User: The target is a cystatin domain-containing protein from Durocryptodira: MSSMGGWSETLDATRKVQVIADEVKPQLEEKDKKPYPVFVAIKYRSQMVAGTNYLIKVSVSNSNDECVHLKVFQSLPHEKKGPSLTSYETGKTKNDPLEPF
The starting binder is a nanobody: QVQLVETGGGLVQAGGSLRLSCAASGNISSIINSGWFRQAPGKQRELVAAITSSGSTNYADSVKGRFTISRDNTKGSVYLQMNSLKPEDTAVYYCAALANSSTIPDPIYWGRGTQVTVSS

Predicted complex (target, then binder):
């Protein structure tokens, strides 16, 4: 129930969102069994939970509009844990909406 | 940066109501998510309710139907209407705000908290 409500509107990725994306990139590469030499965060949404969930749209090609969507969990700062890739969707484009999954 | 100040806490009998208010100041236009957390003695801080600037809400199961979160988008003020209070709702309640900041990837700002005590 709480995982579906309370998502922000889609916002432009900041440099700090790119840092989060880069931190989970190895987790994505391991799970997807694929390197991602192009990995540029362009949009995101956030949800307040017992920490923060992020949805991040990442551009993965310089030559087309291919994107992946990442779901990332960041615990509260005092728990001293890095971000964790919860799930992801491949085969997206820059124009696909960043919907909760 | 954002500053948050809670008011409205106090002592109330079971079955009663309280309304918590959270005043926000500073860069309030950067706030994209707001919420209330609570922490009872010996327990971890838990989300109670959250609301986005567009009005989308999220509630803990234990408070659904009893608590309502709302927001004044002009002032960035956030409110928690707490009805049908139970002794189990006794906790320090914290206002929280998640800001869209280019300098901090996940800046949650916290108020100092306000005590809510529900007597049986």
């Amino acid at each position: 129930m709480s995982s579906m409500g309370g998502w922000s509107e889609t916002l432009d990725a900041t440099r700090k969102v790119q840092v989060i994306a880069d931190e989970v990139k190895p987790q994505l590469e391991e799970k997807d069994k694929k390197p991602y030499p192009v990995f540029v965060a362009i949009k995101y949404r956030s949800q307040m939970v017992a920490g923060t969930n992020y949805l991040i749209k990442v551009s993965v090609s310089n030559s087309n509009d291919e994107c992946v969507h990442l779901k990332v969990f960041q615990s509260l700062p005092h728990e001293k844990k890095g971000p964790s890739l919860t799930s992801y969707e491949t085969g997206k484009t820059k124009n696909d909406p960043l919907e909760p999954f | 940066q954002v500053q948050l100040v809670e008011t409205g806490g106090g002592l109330v009998q079971a079955g009663g109501s309280l309304r918590l208010s959270c005043a926000a100041s500073g860069n309030i236009s950067s706030i994209i998510n707001s919420g209330w957390f609570r922490q009872a003695p010996g327990k971890q801080r838990e989300l109670v309710a959250a609301i986005t600037s567009s009005g989308s809400t999220n509630y803990a199961d234990s408070v659904k139907g009893r608590f309502t979160i709302s927001r004044d988008n002009t002032k960035g003020s956030v409110y928690l209407q707490m009805n049908s209070l139970k002794p189990e709702d006794t906790a320090v309640y914290y206002c929280a705000a998640l800001a869209n900041s280019s300098t901090i990837p996940d800046p949650i700002y916290w108020g100092r908290g306000t005590q809510v005590t529900v007597s049986s």
How does it sit?

Advisor: Numbering runs sequentially along each chain. Binder N33, F37, L47, A50 and A96 surround target M48, and N33 hydrogen-bonds to target S46. CDR2 follows the target's N-terminal stretch, with binder S56 and T57 bonding to G6. Binder I32 and N100 rest against target L11, and N100 bonds to target Y44. All structures and binding outcomes here are computed estimates, and none has been measured.

User: Binder N58 in CDR2 lies against target S2 and G5, and S101 in CDR3 grazes target T14 and K16. Would you expect N58L/S101N to help engagement?

Advisor: No, it should greatly hinder engagement. No reliable pose emerges. Leucine may suit the exposed target backbone less than a polar amide does, but either edit could be responsible.

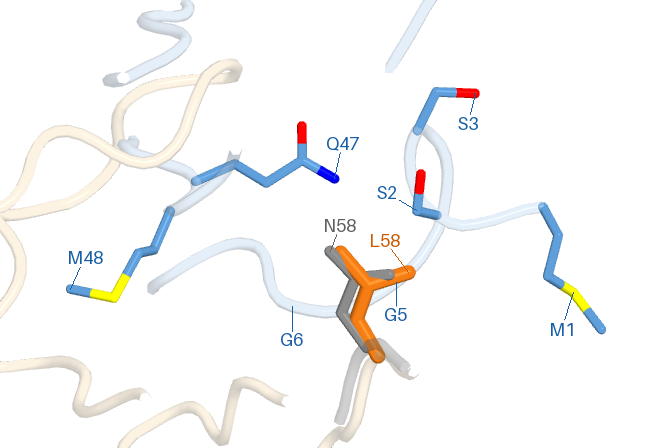
N58L overlaid on the earlier pose near target S2, G5 and M48, with the old side chain gray, the new one orange and target residues blue. Throughout, dashed lines are the polar contacts of just the one model drawn; the text follows the consensus of the predictions, so the two can differ.

User: Binder D106 in CDR3 only brushes target Y54. Does D106I confer improved recognition?

Advisor: No, predicted recognition worsens sharply, with no dependable placement. So light a contact hardly explains this; perhaps a β-branched residue disturbs the loop's shape.

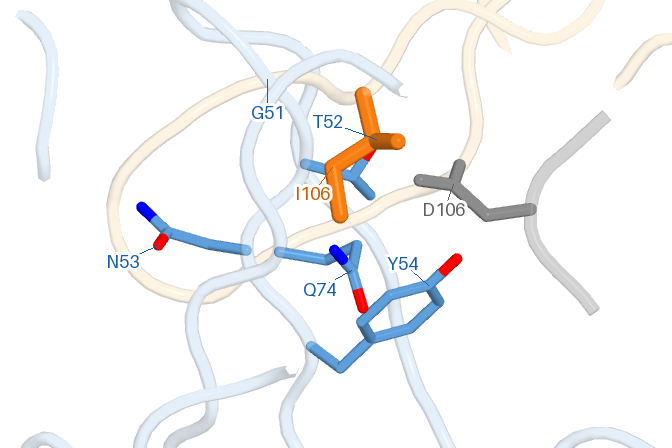
D106I overlaid on the earlier pose near target T52, N53 and Y54.

User: At the base of CDR3, A96 packs against target M48, while binder T103 skims target K16. Does A96V/T103E leave binding intact?

Advisor: No, it impairs predicted binding. V96 still meets M48, E103 forms no salt bridge with K16, and binder S54 gains a hydrogen bond to target E9. These contacts don't explain the decline.

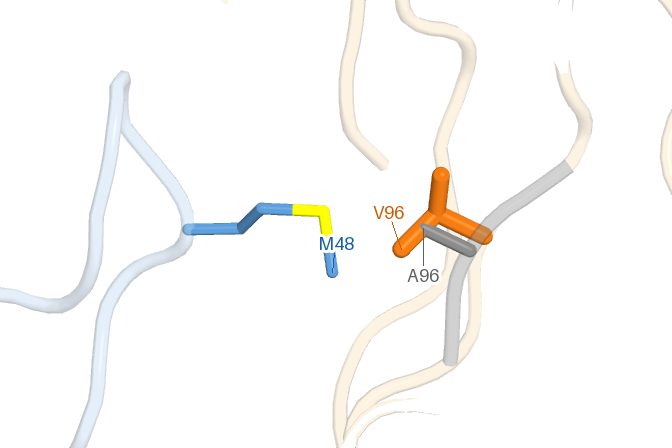
A96V beside target M48.

User: Binder G35 in CDR1 just reaches target M48, and N58 lies against target S2 and G5. Should G35R/N58R go into the affinity-maturation round?

Advisor: No, it is predicted to undermine binding badly, and the pose is uncertain. A long, charged side chain at 35 could crowd M48, though R58 may contribute.

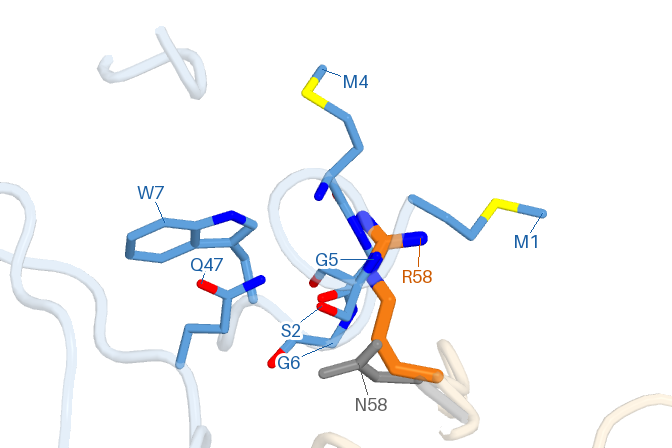
N58R overlaid on the earlier pose near target S2, G5 and G6.

User: Would you expect G35P alone, at that light contact with target M48, to help?

Advisor: No, it should hinder engagement severely, with no trustworthy pose. Proline adds bulk and removes a backbone NH, so it may block M48 or distort the binder's strand.

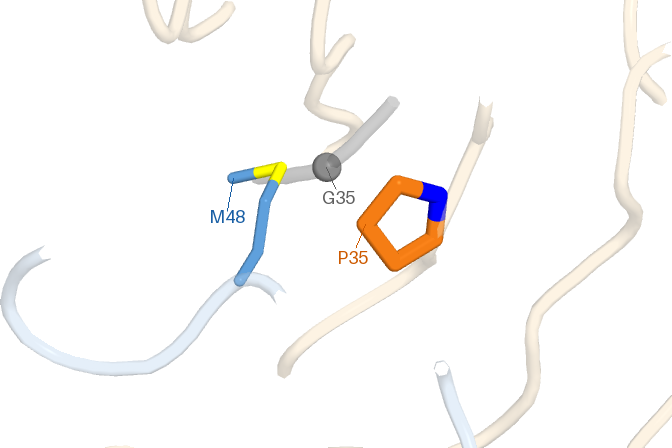
G35P beside target M48.

User: Neither P105 nor P107 in CDR3 touches the target consistently. Does P105E/P107I confer improved recognition?

Advisor: Yes, predicted recognition improves, and this candidate becomes the template. Neither new residue makes a steady contact, and binder A96 loses target M48. Removing the prolines may let the loop settle more favorably, although the contacts offer no direct explanation.

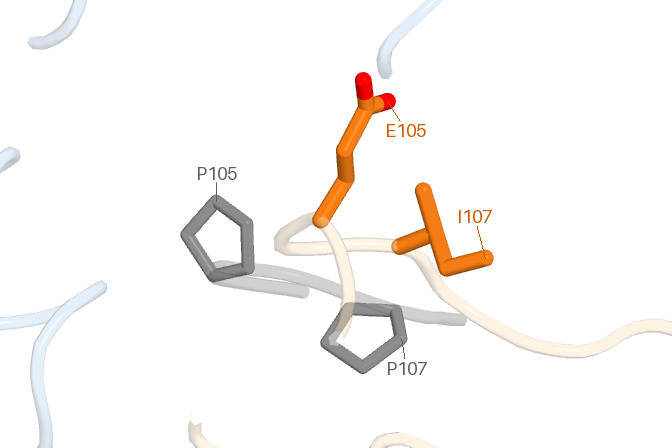
P105E/P107I with the old binder overlaid on the new pose and no target residue close enough to draw.

User: In this template, D106 packs against target K16 and hydrogen-bonds to target Y54, while G35 grazes target M48. Does G35F/D106Q leave binding intact?

Advisor: No, predicted binding is heavily impaired. The pose shifts, with F35 meeting target L76 and Q106 bonding to K16. Binder N33 loses its bonds to target S46, and I32 leaves target L11. The phenyl ring may push the binder out of register, but the edits aren't separated.

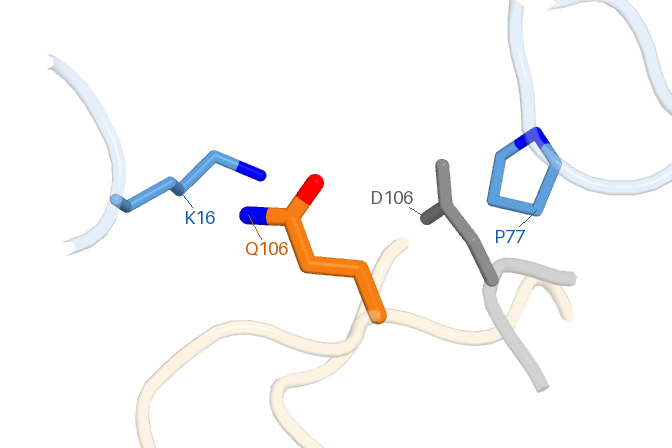
D106Q near target K16 and P77, with the old binder overlaid on the new pose.

User: Binder S54 in CDR2 touches and hydrogen-bonds to target E9. Should S54G go into the maturation round?

Advisor: It is optional, since predicted binding is about the same, and the template stays. G54 has no steady contact, suggesting that the bond to E9 adds little, perhaps because water can replace it.

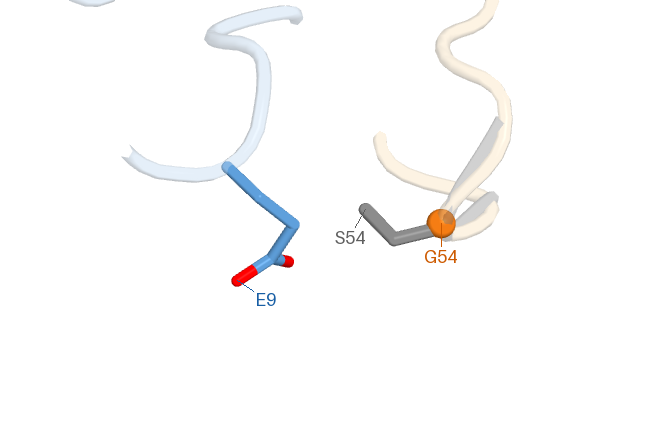
S54G beside target E9.

User: In CDR3, I104 has no consistent contact, and I108 only skims target T52 and L76. Would you expect I104D/I108Y to help?

Advisor: Yes, it should help, and this becomes the template. D104 forms a salt bridge with target R15. Y108 packs against target M48 and L76 and hydrogen-bonds to the backbone of target G51. Both charge pairing and a larger ring with a polar tip plausibly contribute.

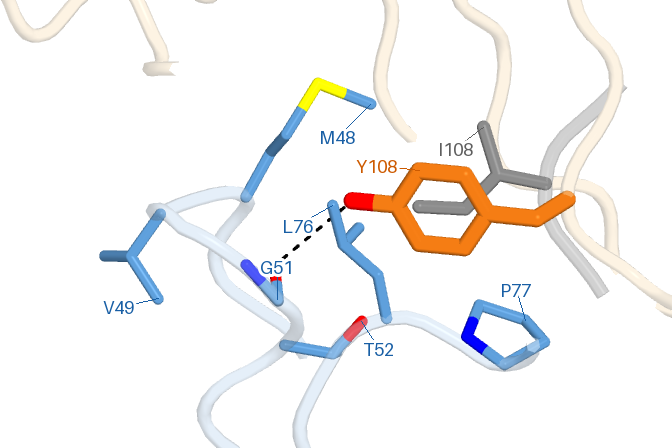
I108Y among target M48, G51, T52 and L76.

User: Binder N33 in CDR1 now hydrogen-bonds to target G6 and S46 and touches M48, while S54 bonds to target E9. Does N33M/S54F confer improved recognition?

Advisor: No, modelled recognition worsens. M33 packs against target S8, Q47 and M48, and F54 against E9, but their hydrogen bonds are gone. Since S54G is tolerated, losing the N33 amide is the likelier cause, though the bulk of F54 could also matter.

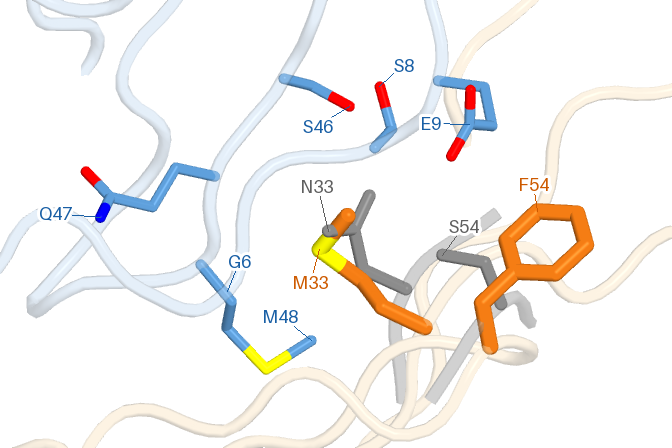
N33M/S54F near target G6, E9, S46 and M48.

User: Binder N58 now touches target M1 and G5 and bonds to the M48 backbone, whose side chain G35 brushes. Does G35S/N58E leave binding intact?

Advisor: No, it is predicted to impair binding greatly, and no credible pose remains. Even serine may be too large at 35, or glutamate may fail to replace the amide at 58.

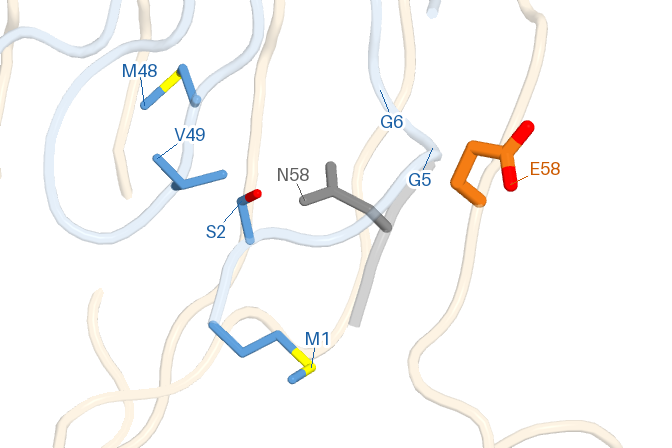
N58E near target M1, G5 and M48.

User: Should N58D alone, at the same contacts, go into the maturation round?

Advisor: No, it seems to undermine predicted binding. D58 keeps target G5 but loses M1 and the bond to M48. Aspartate has nearly asparagine's shape but cannot donate a hydrogen bond, so the amide's NH2 probably matters.

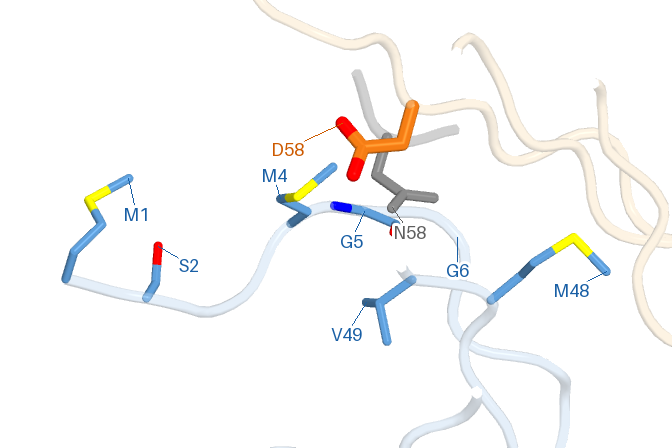
N58D near target M1, G5 and M48.

User: In CDR2, S56 bonds to the backbone of target G6, and Y59 grazes target M1 and S2. Would you expect S56L/Y59R to help?

Advisor: No, it should hinder engagement considerably. L56 only skims target G6 and W7, R59 makes no steady contact, and binder N58 loses its bond to target M48. Removing the serine hydroxyl may loosen CDR2's hold, though R59 could share the blame.

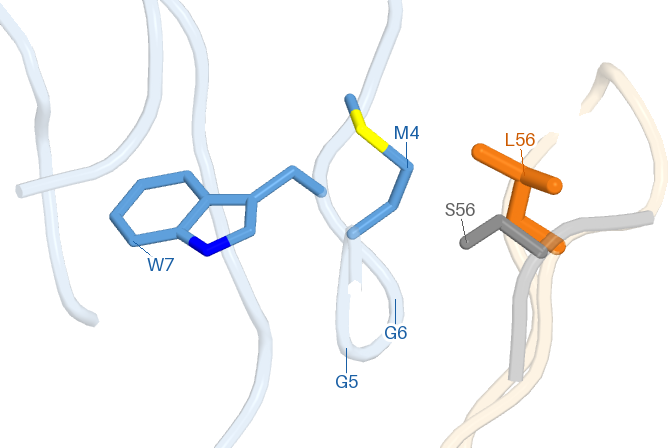
S56L near target G5, G6 and W7.

User: Binder Y108 packs against target M48 and L76 and bonds to the G51 backbone. Does Y108Q confer improved recognition?

Advisor: No, predicted recognition worsens. Q108 hydrogen-bonds to target T52 but gives up the tyrosine's contacts. New packing elsewhere, including binder W110 on target P77, apparently cannot compensate. This suggests the ring itself is valuable against the hydrophobic patch.

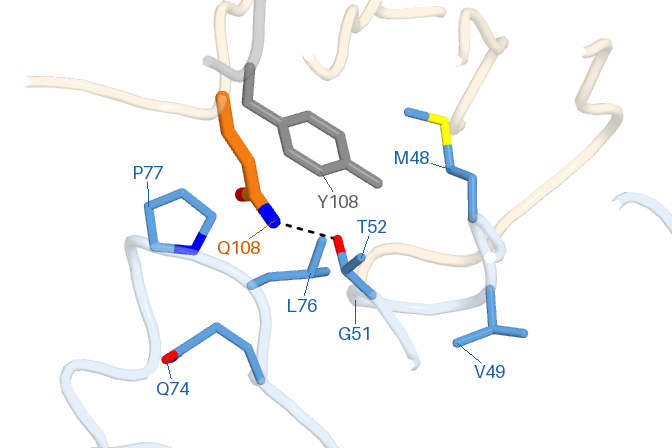
Y108Q among target M48, G51, T52 and L76.

User: In the current template, D106 only brushes target K16. Does D106P leave binding intact?

Advisor: Yes, and it improves predicted binding, giving a new template. P106 packs against target Y44 and Y54, and its backbone bonds to K16. Binder T103 gains backbone-to-backbone bonds with target R15 and K16, and I32 reaches Y44, although F37 loses target M48. Proline probably fixes the loop in a useful shape. Hydrophobicity alone seems an incomplete explanation, given D106I, although that edit sits in a different loop sequence.

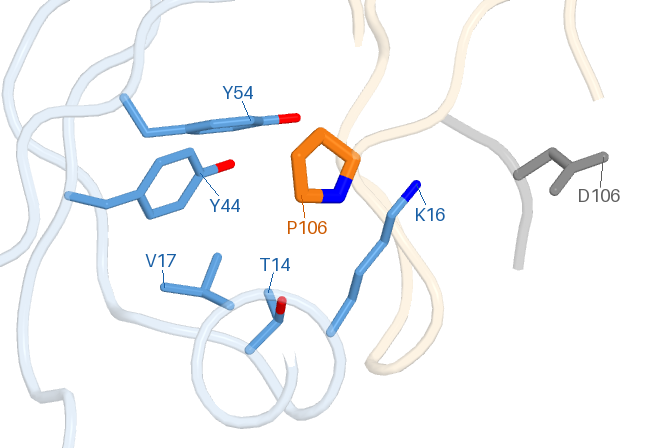
D106P near target K16, Y44 and Y54, with the old binder overlaid on the new pose.

User: Binder T52 in CDR2 rests on target G6, W7 and S8, and D104 pairs with target R15. Should T52M/D104G go into the maturation round?

Advisor: No, it is expected to undermine binding severely. M52 keeps the same neighbors, but G104 loses the salt bridge and only grazes target T14. Binder E105 gains bonds to target T14 and K16, while N33 loses those to the G6 and S46 backbones. Crowding by methionine and a looser, less anchored CDR3 are both plausible causes.

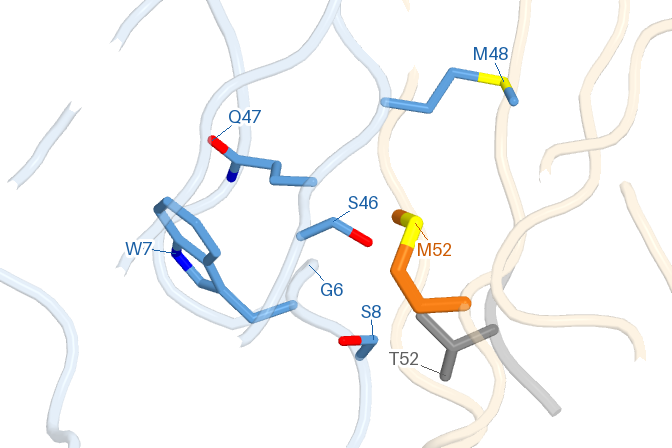
T52M near target G6, W7, S8 and S46.

User: Binder I32 in CDR1 packs against target L11 and Y44, and S54 bonds to target E9. Would you expect I32L/S54G to help?

Advisor: No, it should hinder engagement. L32 keeps both partners, but G54 loses E9, and binder T103 loses its backbone bonds to target R15 and K16. Because S54G alone is neutral on an earlier template, I suspect leucine's different branching, though this isn't isolated.

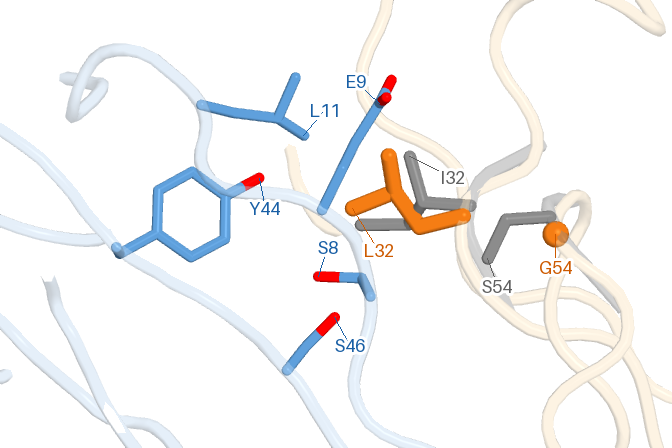
I32L/S54G near target E9, L11 and Y44.

User: Which design is best overall?

Advisor: The template carrying I104D/P105E/D106P/P107I/I108Y, all in CDR3. Its modelled interface is confident, and its predicted binding is far better than the starting design's.
Its sequence is: QVQLVETGGGLVQAGGSLRLSCAASGNISSIINSGWFRQAPGKQRELVAAITSSGSTNYADSVKGRFTISRDNTKGSVYLQMNSLKPEDTAVYYCAALANSSTDEPIYYWGRGTQVTVSS

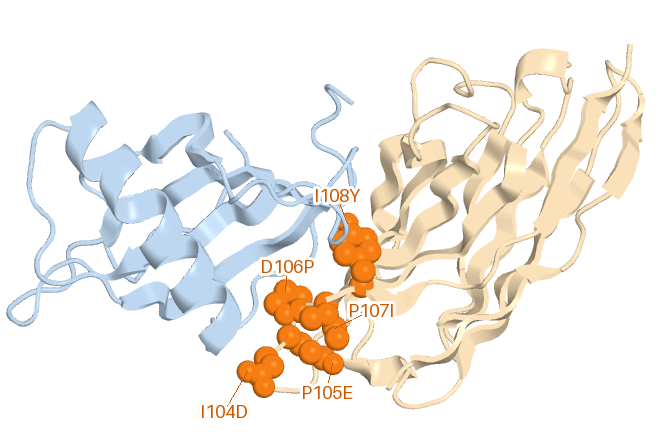
The final complex, with the target pale blue, the binder pale orange and side chains that differ from the start shown as orange spheres.

User: What does this target want from a binder?

Advisor: The predictions favor a hydrophobic cradle for target M48, formed by binder L47, A50 and Y108, with the tyrosine also reaching target L76 and P77. Around it they favor small polar side chains that bond to the target's backbone: N33 to G6 and S46, S56 to G6, and N58 to M48. Binder T52 and I32 add compact packing against target G6 to S8 and L11, respectively.

In CDR3, they favor proline at 106 against target Y44 and Y54, and an acid at 104 facing target R15. The backbone of binder T103 bonds to the target's helical R15 and K16, while E105 and I107 meet target T14 and K16.

The predictions argue against trading the amide at 58 for an acid, the ring at 108 for glutamine, or the starting aspartate at 106 for isoleucine. Every candidate replacing G35 fares far worse, though only proline appears alone. Larger hydrophobic residues at 33, 52 and 56 also look risky, on evidence from paired edits. The clearest support is for keeping an amide at 58, an aromatic ring at 108 and proline at 106.